Side-chain edits in a minibinder against a Rosaceae ADP-ribosyl cyclase

A binder at this site had to cover exposed nonpolar side chains on helices and strands while accommodating the charges, amides and backbone groups of neighboring loops. The target was an ADP-ribosyl cyclase/cyclic ADP-ribose hydrolase from Rosaceae, possibly a single domain, and the binder was a helical protein of 81 residues. All complexes were modeled, and all binding outcomes are predictions rather than measurements.

Target sequence: MAVAASSSSGHYYDVFINFRGEDTRKIFVGHLYRALEQKAIHTFIDSEELRKGNDLSKLLKAIDDSRLLIVVFSENYASSTWCLKEIVKILECMDAQNQIVVPVFYQVDPSGIRKLKGSYAEAFAKHEDDSNANKEEVHGWKTTLTRATNLSGWDSRDYN

Starting binder: EEEEEEEEEEDSADSIFFRFLTLLAKYMKRSKNKKGAKAKVKAILKLFGKGDEEALEAAIELLEVLLEEEEEEEEEEEEEE

Folding the sequences together gives this model.
């Protein structure tokens, strides 16, 4: 995959935010985005336009070209295969380019994510039951979540 | 005791974290030594990842100092020119 290797021609983003919009866009991520942009921090937010255009390569390039990668975990995060595919790429970029990844646990328990409890258990049960699912890919999503939730990050419940 | 229900969005825990992230991103953007900046950012994240408010405030103070040092270095380079 040679697309992102040139990297130089596109915009460099200061921040990329991976999140499930239905859970967090209006109550957290939109506010974060506004705060960053007010300070001239060029921020990429995944949008429905990218998803509708099915332009995964542009999304992966944005991840590759970002200085700081923020992953916002929320209650229903794992139900989005799009989010799961993105976080795999994010950790690959972390491994390959030493990019900085900051997990944000928005009203969710990091250990519950690692142990696949609650909504995460339900989401993975559905992914594993999907007859079109690639079993190795689904397993990789679980491994990636474990790695991501062990990174140093922010837990919104711990600061109340 | 619901305790200020959330300091009107301005001083919520989210607001403090947004300040931290803004400073972090600004430092990474402005640093001329990108490799060294990544190392310092990783150290700051480990301090912040201890999860208490004192650690977060300390991380913010460190970022403010680092940003000031970047500005001082720029001023010294201009004077030498």
């Amino acid at each position: 995959m040679a697309v992102a290797a040139s990297s130089s021609s596109g915009h460099y983003y200061d921040v990329f935010i991976n999140f499930r919009g239905e859970d967090t866009r209006k109550i957290f991520v939109g506010h974060l985005y506004r705060a960053l942009e007010q300070k001239a921090i060029h921020t990429f937010i995944d949008s429905e336009e990218l998803r509708k255009g099915n332009d995964l390569s542009k999304l992966l390039k944005a991840i590759d070209d970002s200085r700081l990668l923020i992953v916002v975990f929320s209650e229903n995060y794992a139900s989005s295969t799009w989010c799961l595919k993105e976080i795999v790429k994010i950790l690959e970029c972390m491994d390959a380019q030493n990019q900085i990844v900051v997990p944000v646990f928005y009203q969710v328990d990091p250990s519950g994510i690692r142990k696949l409890k609650g909504s995460y258990a339900e989401a993975f049960a559905k992914h594993e039951d999907d007859s079109n699912a690639n079993k190795e890919e689904v397993h990789g999503w679980k491994t990636t979540l474990t790695r991501a939730t062990n990174l140093s990050g922010w837990d919104s419940r711990d600061y109340n | 005791e619901e305790e200020e229900e959330e300091e009107e969005e301005e001083d919520s825990a989210d607001s403090i974290f947004f300040r931290f992230l803004t400073l972090l991103a600004k430092y990474m953007k402005r640093s001329k030594n990108k490799k060294g900046a990544k190392a310092k950012v990783k150290a700051i994240l480990k301090l912040f990842g201890k999860g208490d408010e004192e650690a977060l405030e300390a991380a913010i103070e460190l970022l403010e100092v680092l940003l000031e040092e970047e500005e001082e270095e720029e001023e010294e380079e201009e004077e030498e020119e």

Each trial edited the binder and was compared with the incumbent, the best design up to that point.

Trial 1, M28L and K29R in helix 1, was flagged for a possible gain in predicted affinity and became the incumbent. Binder L28 stayed against target L68 and I100 but left R67. Binder R29 took up that contact and kept lysine's salt bridge to target D14 and hydrogen bond to the A40 backbone. Arginine's broad guanidinium may suit this polar edge, although neither edit was isolated.

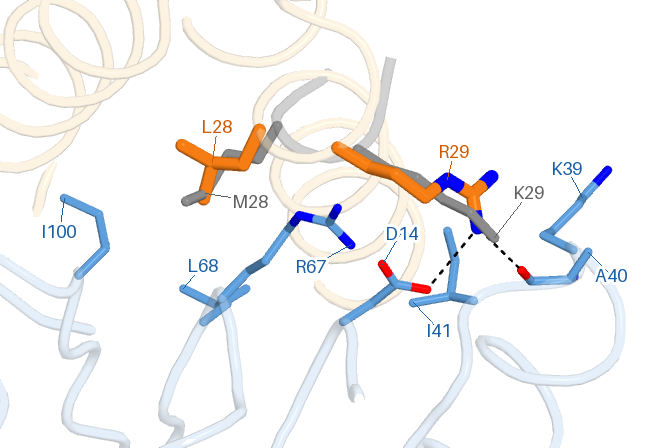
K29R and M28L near target D14, A40, R67, L68 and I100, with old side chains gray, new ones orange and target residues blue. Only one of the repeated predictions is pictured each time, with dashes for its possible hydrogen bonds; the text goes by what most predictions agree on, which may be fewer bonds.

Trial 2 combined D14Q, L45I and D52T; its estimated affinity exceeded the incumbent's, and all three were carried forward. Binder Q14 still lay against target F28, plausibly a better setting for an amide than a charge. In helix 2, I45 kept target V102 and exchanged W154 for S152. Loop residue T52 had no lasting contact, and binder L28 loosened from target L68 and I100.

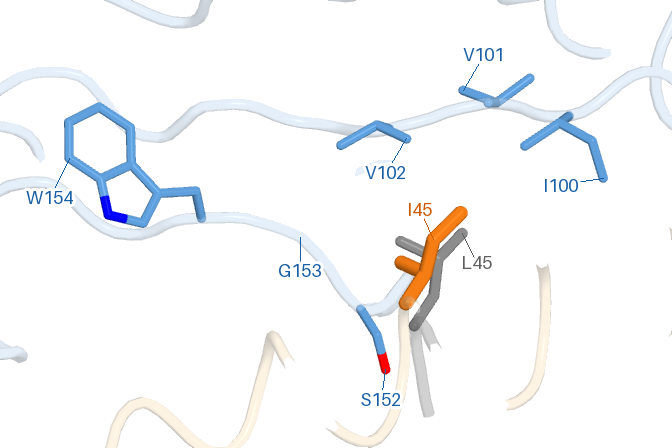
L45I near target V102, S152 and W154.

With K42R and E53L, trial 3 was predicted to rank alongside the incumbent and was not kept. Binder R42 added hydrogen bonds to the target's N98 and Q99 backbone, while L53, in helix 3, only grazed target Y159. Exposed hydrogen bonds may merely replace those made with water.

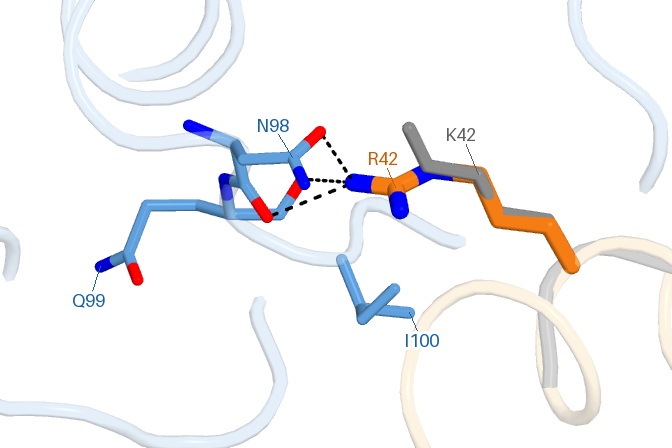
K42R near target N98, Q99 and I100.

Trial 4, Q14Y and L28H, was judged a loss for predicted binding and discarded. Binder Y14 reached target W154 as well as F28. Binder H28 hydrogen-bonded to the target's R67 backbone but gave up leucine's light contact with L68 and I100. A polar ring may suit that nonpolar patch poorly, though either edit could have been responsible.

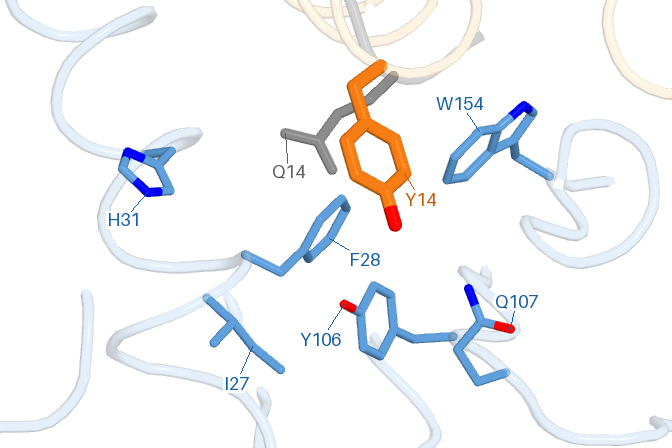
Q14Y near target F28, H31 and W154.

Trial 5, K42L and I45Q, was flagged as probably leaving predicted affinity unchanged, and the incumbent stood. Binder L42 kept target I100 but lost the hydrogen bond to N98. Binder Q45 traded contact with target V102 for hydrogen bonds to the V101 and S152 backbone, an apparently even exchange.

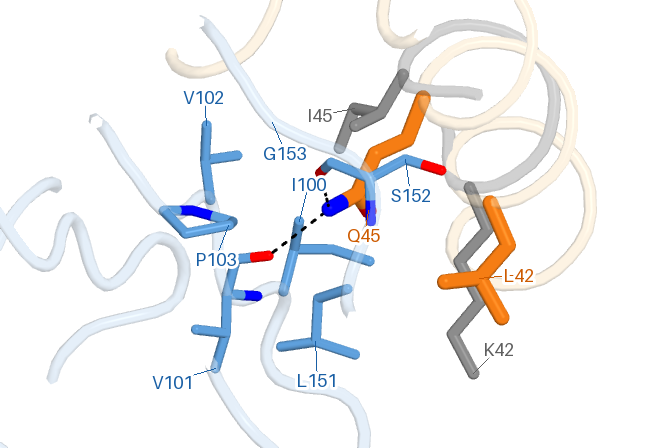
I45Q and K42L near target I100, V101, V102 and S152.

Trial 6 introduced E1Q, K42S and F48L; its affinity was estimated to be higher, and it became the incumbent. Binder Q1 remained without steady contact, S42 relinquished target N98 and I100, and L48 lay against target G153 instead of W154. Binder L28 settled against target R67 and I100. That closer seating may have helped, but the contacts did not clearly explain the gain.

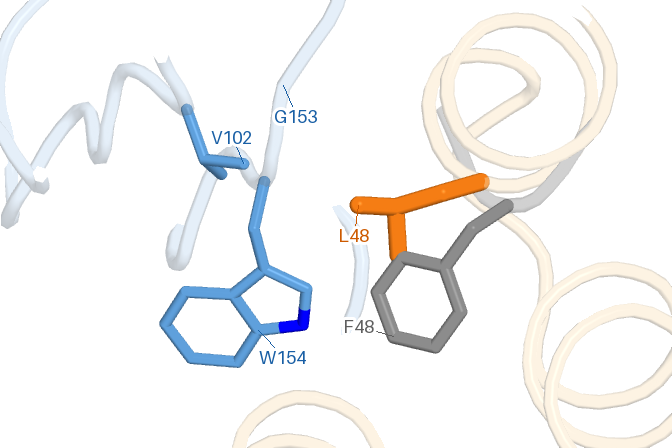
F48L near target V102, G153 and W154.

With K38N, G49Q and E53L, trial 7 likely ranked level with the incumbent in predicted binding and was set aside. In helix 2, binder K38 had hydrogen-bonded to the target's M94 and Q97 backbone; the shorter N38 bonded to R67 and the N98 backbone instead. Binder Q49 gained a hydrogen bond to target S152, I45 lost V102, and L53 stayed peripheral.

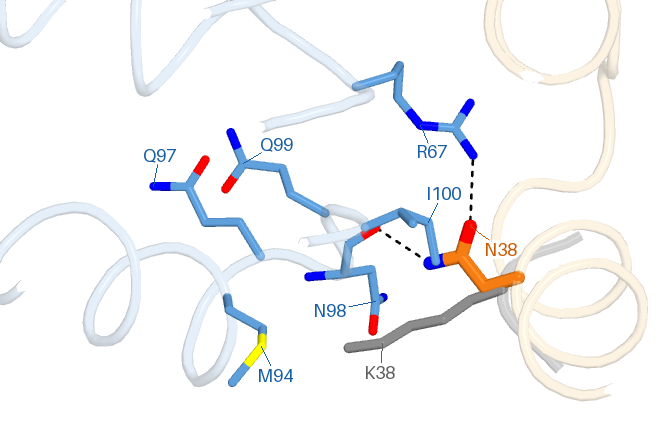
K38N near target R67, M94, Q97 and N98.

Trial 8, K32Q, K38N and E53L, was judged neutral for predicted binding and not retained. Binder N38 again hydrogen-bonded to target R67, this time without lysine's contacts with N98 and I100. Binder Q32 and L53 only brushed target R67 and Y159, respectively. Position 38 thus appeared to tolerate a change of polar partner.

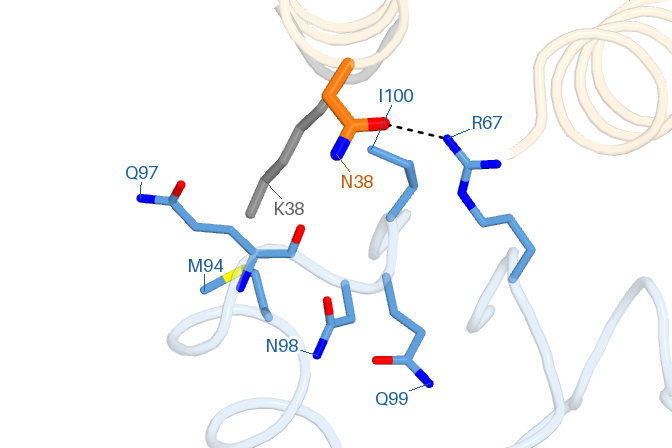
K38N near target R67, N98 and I100.

Trial 9, K46P, G49Q and E81Q, was flagged for no evident change in predicted affinity, so the incumbent remained. Binder P46, like the lysine, scarcely met target S152, and terminal Q81 had no stable partner. Binder Q49 again hydrogen-bonded to S152 while I45 lost target V102, changes that may have offset each other.

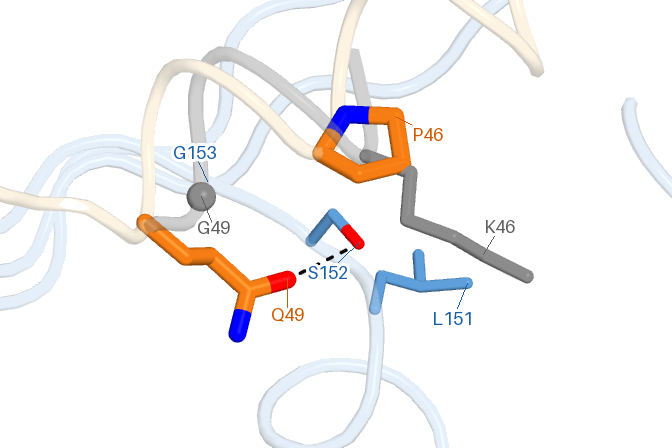
G49Q and K46P near target L151, S152 and G153.

Trial 10 carried F17L, L28M and L56K; its estimated affinity fell below the incumbent's, and it was dropped. Binder L17 kept target F28 and W154 but no longer reached V104. Binder M28 remained against target I100. In helix 3, K56 pressed against target W154, which leucine had only skimmed. The shortened side chain at 17 and the charge at 56 were both plausible costs.

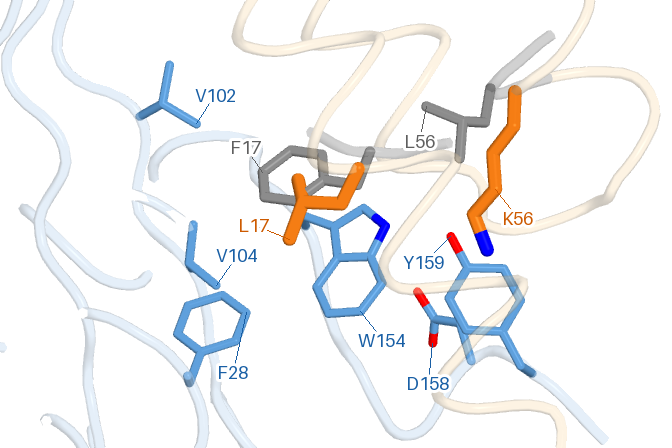
F17L and L56K near target F28, V104, W154 and Y159.

With F18H and L56K, trial 11 was predicted to rank below the incumbent and was rejected. In helix 1, binder H18 kept target H31, L32 and A35 but lost F28, and the more polar ring probably suited this nonpolar surface less well. Binder K56 again met target W154. Its presence in both weaker variants made it suspect, without isolating it.

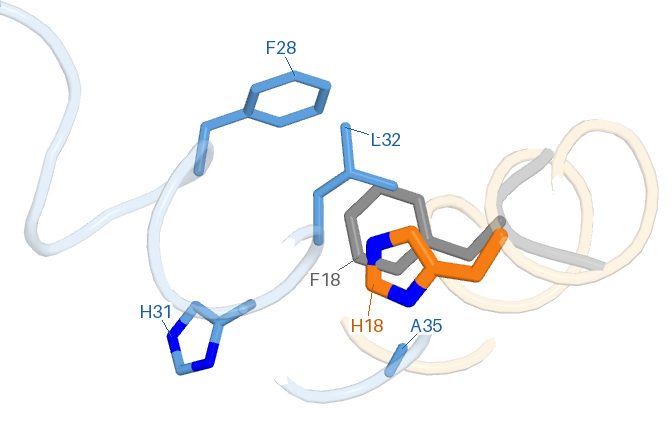
F18H near target F28, H31, L32 and A35.

Trial 12, F17M, K26F and V41R, was judged a setback for predicted binding and not kept. Binder M17 retained only target W154, losing F28 and V104. Binder F26 added target K39 to its contact with I41. Binder R41 hydrogen-bonded to target N98 but brought a charge beside I100. The new contacts apparently did not repay the poorer nonpolar fit.

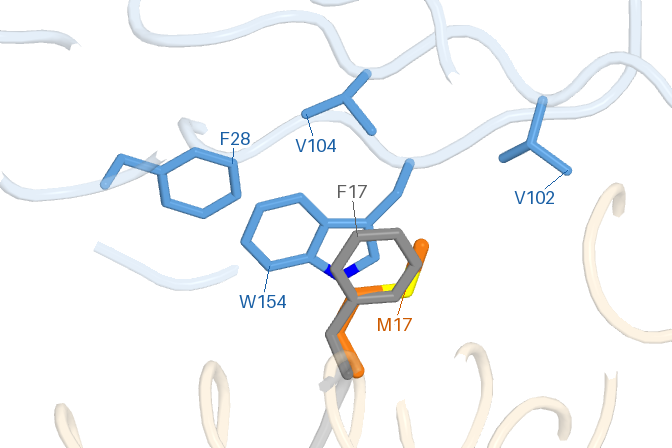
F17M near target F28, V104 and W154.

Trial 13, F17L and K34P, was flagged as probably neutral for predicted affinity, and the incumbent stood. Binder L17 again lost only target V104. Binder P34 kept contact with target N98 and removed a positive charge near R67. Either leucine was tolerated at 17, pointing to the other edits in trial 10, or relief of repulsion masked its cost.

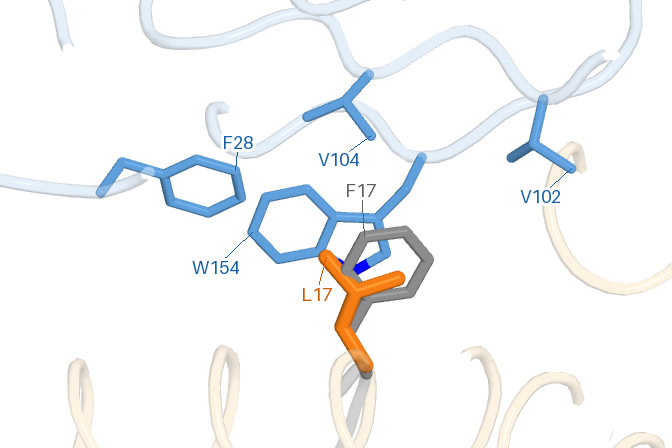
F17L near target F28, V104 and W154.

Trial 14 combined F18K, K38N and G51P; its affinity was estimated to be far lower, and it was discarded. Binder K18 lost target A35 and placed a charge against F28 and L32. Binder N38 bonded to target R67 and the N98 backbone, and the P51 backbone bonded to Y159. Since K38N had been tolerated earlier, the likelier causes were burial of lysine or a loop strained by proline.

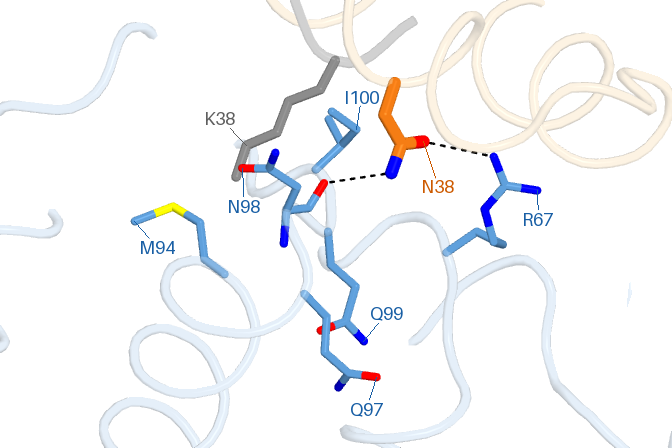
K38N near target R67, M94, Q97 and N98.

With L21I and E53L, trial 15 was predicted to rank with the incumbent and was not adopted. In helix 1, binder I21 kept target L32 and I70 and added L36, while L53 remained marginal. This nonpolar patch appeared to accept either isomer.

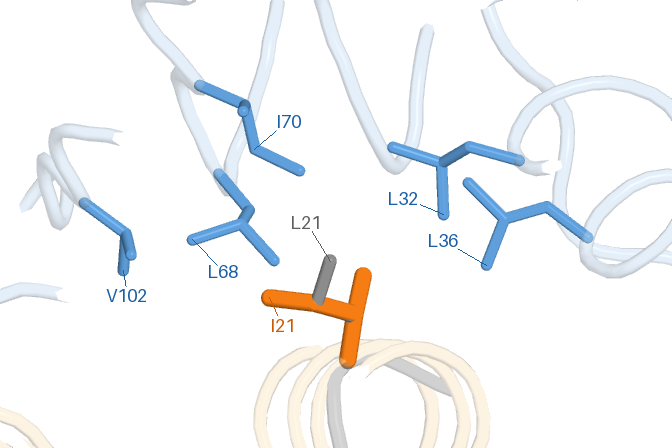
L21I near target L32, L36 and I70.

Trial 16, L24I, R29S and K38D, was judged a loss for predicted binding and dropped. Binder I24 preserved contact with target L68. The short S29 forfeited the salt bridge to target D14, the hydrogen bond to A40 and contact with R67. Binder D38 formed a salt bridge with target R67 but lost all of lysine's contacts. The new ion pair apparently could not compensate.

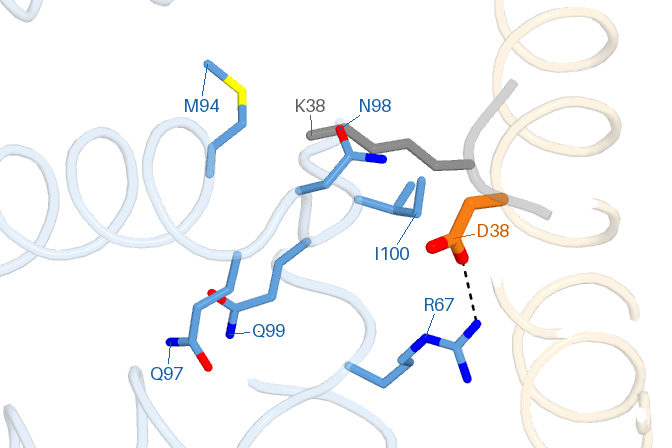
K38D near target R67, M94, Q97, N98 and I100.

Trial 17, Q14W, F17W and G51W, was flagged for a large loss of predicted affinity and rejected. Binder W14 added target H31 and W154, W17 kept phenylalanine's partners, and W51 spread over target V102 and S152 through W154. Meanwhile binder L21, K38 and I45 lost target L32, I100 and V102, respectively. The bulky indoles may have displaced the helices from their seats.

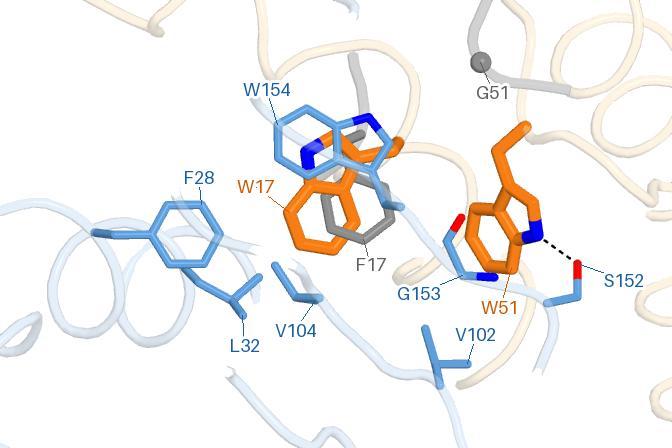
F17W and G51W near target F28, V102, V104, S152 and W154.

The best design overall was that of trial 6, carrying E1Q, D14Q, M28L, K29R, K42S, L45I, F48L and D52T. It had a confidently modeled interface and was predicted to bind far better than the start.

Final binder: QEEEEEEEEEDSAQSIFFRFLTLLAKYLRRSKNKKGAKAKVSAIIKLLGKGTEEALEAAIELLEVLLEEEEEEEEEEEEEE

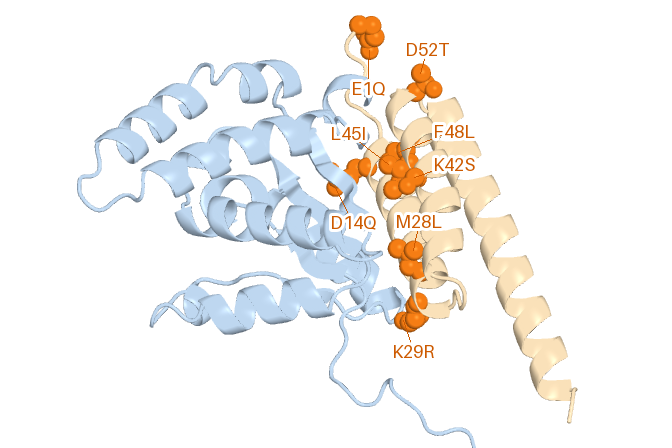
The whole final complex, with the target pale blue, the binder pale orange and side chains that differ from the start as orange spheres.

The predictions favored a nonpolar face on helix 1: binder F17 against target F28, V104 and W154; F18 against F28, H31, L32 and A35; and leucine or isoleucine at 21 against L32 and I70. Aliphatic binder residues at 24, 28 and 41 covered target L68 and I100. At the edges, the favored design had glutamine at 14, arginine at 29 pairing with target D14, and lysine at 38 bonding to loop backbone, although asparagine was tolerated there. It also had serine at 42, isoleucine at 45 and leucine at 48, each introduced with other edits.

With the same caveat about combined edits, the predictions disfavored polar or charged residues at binder position 18, lysine at 56, serine at 29 together with aspartate at 38, and crowding by several tryptophans. Extra hydrogen bonds at the rim, from binder positions 42, 45 or 49, brought no predicted advantage.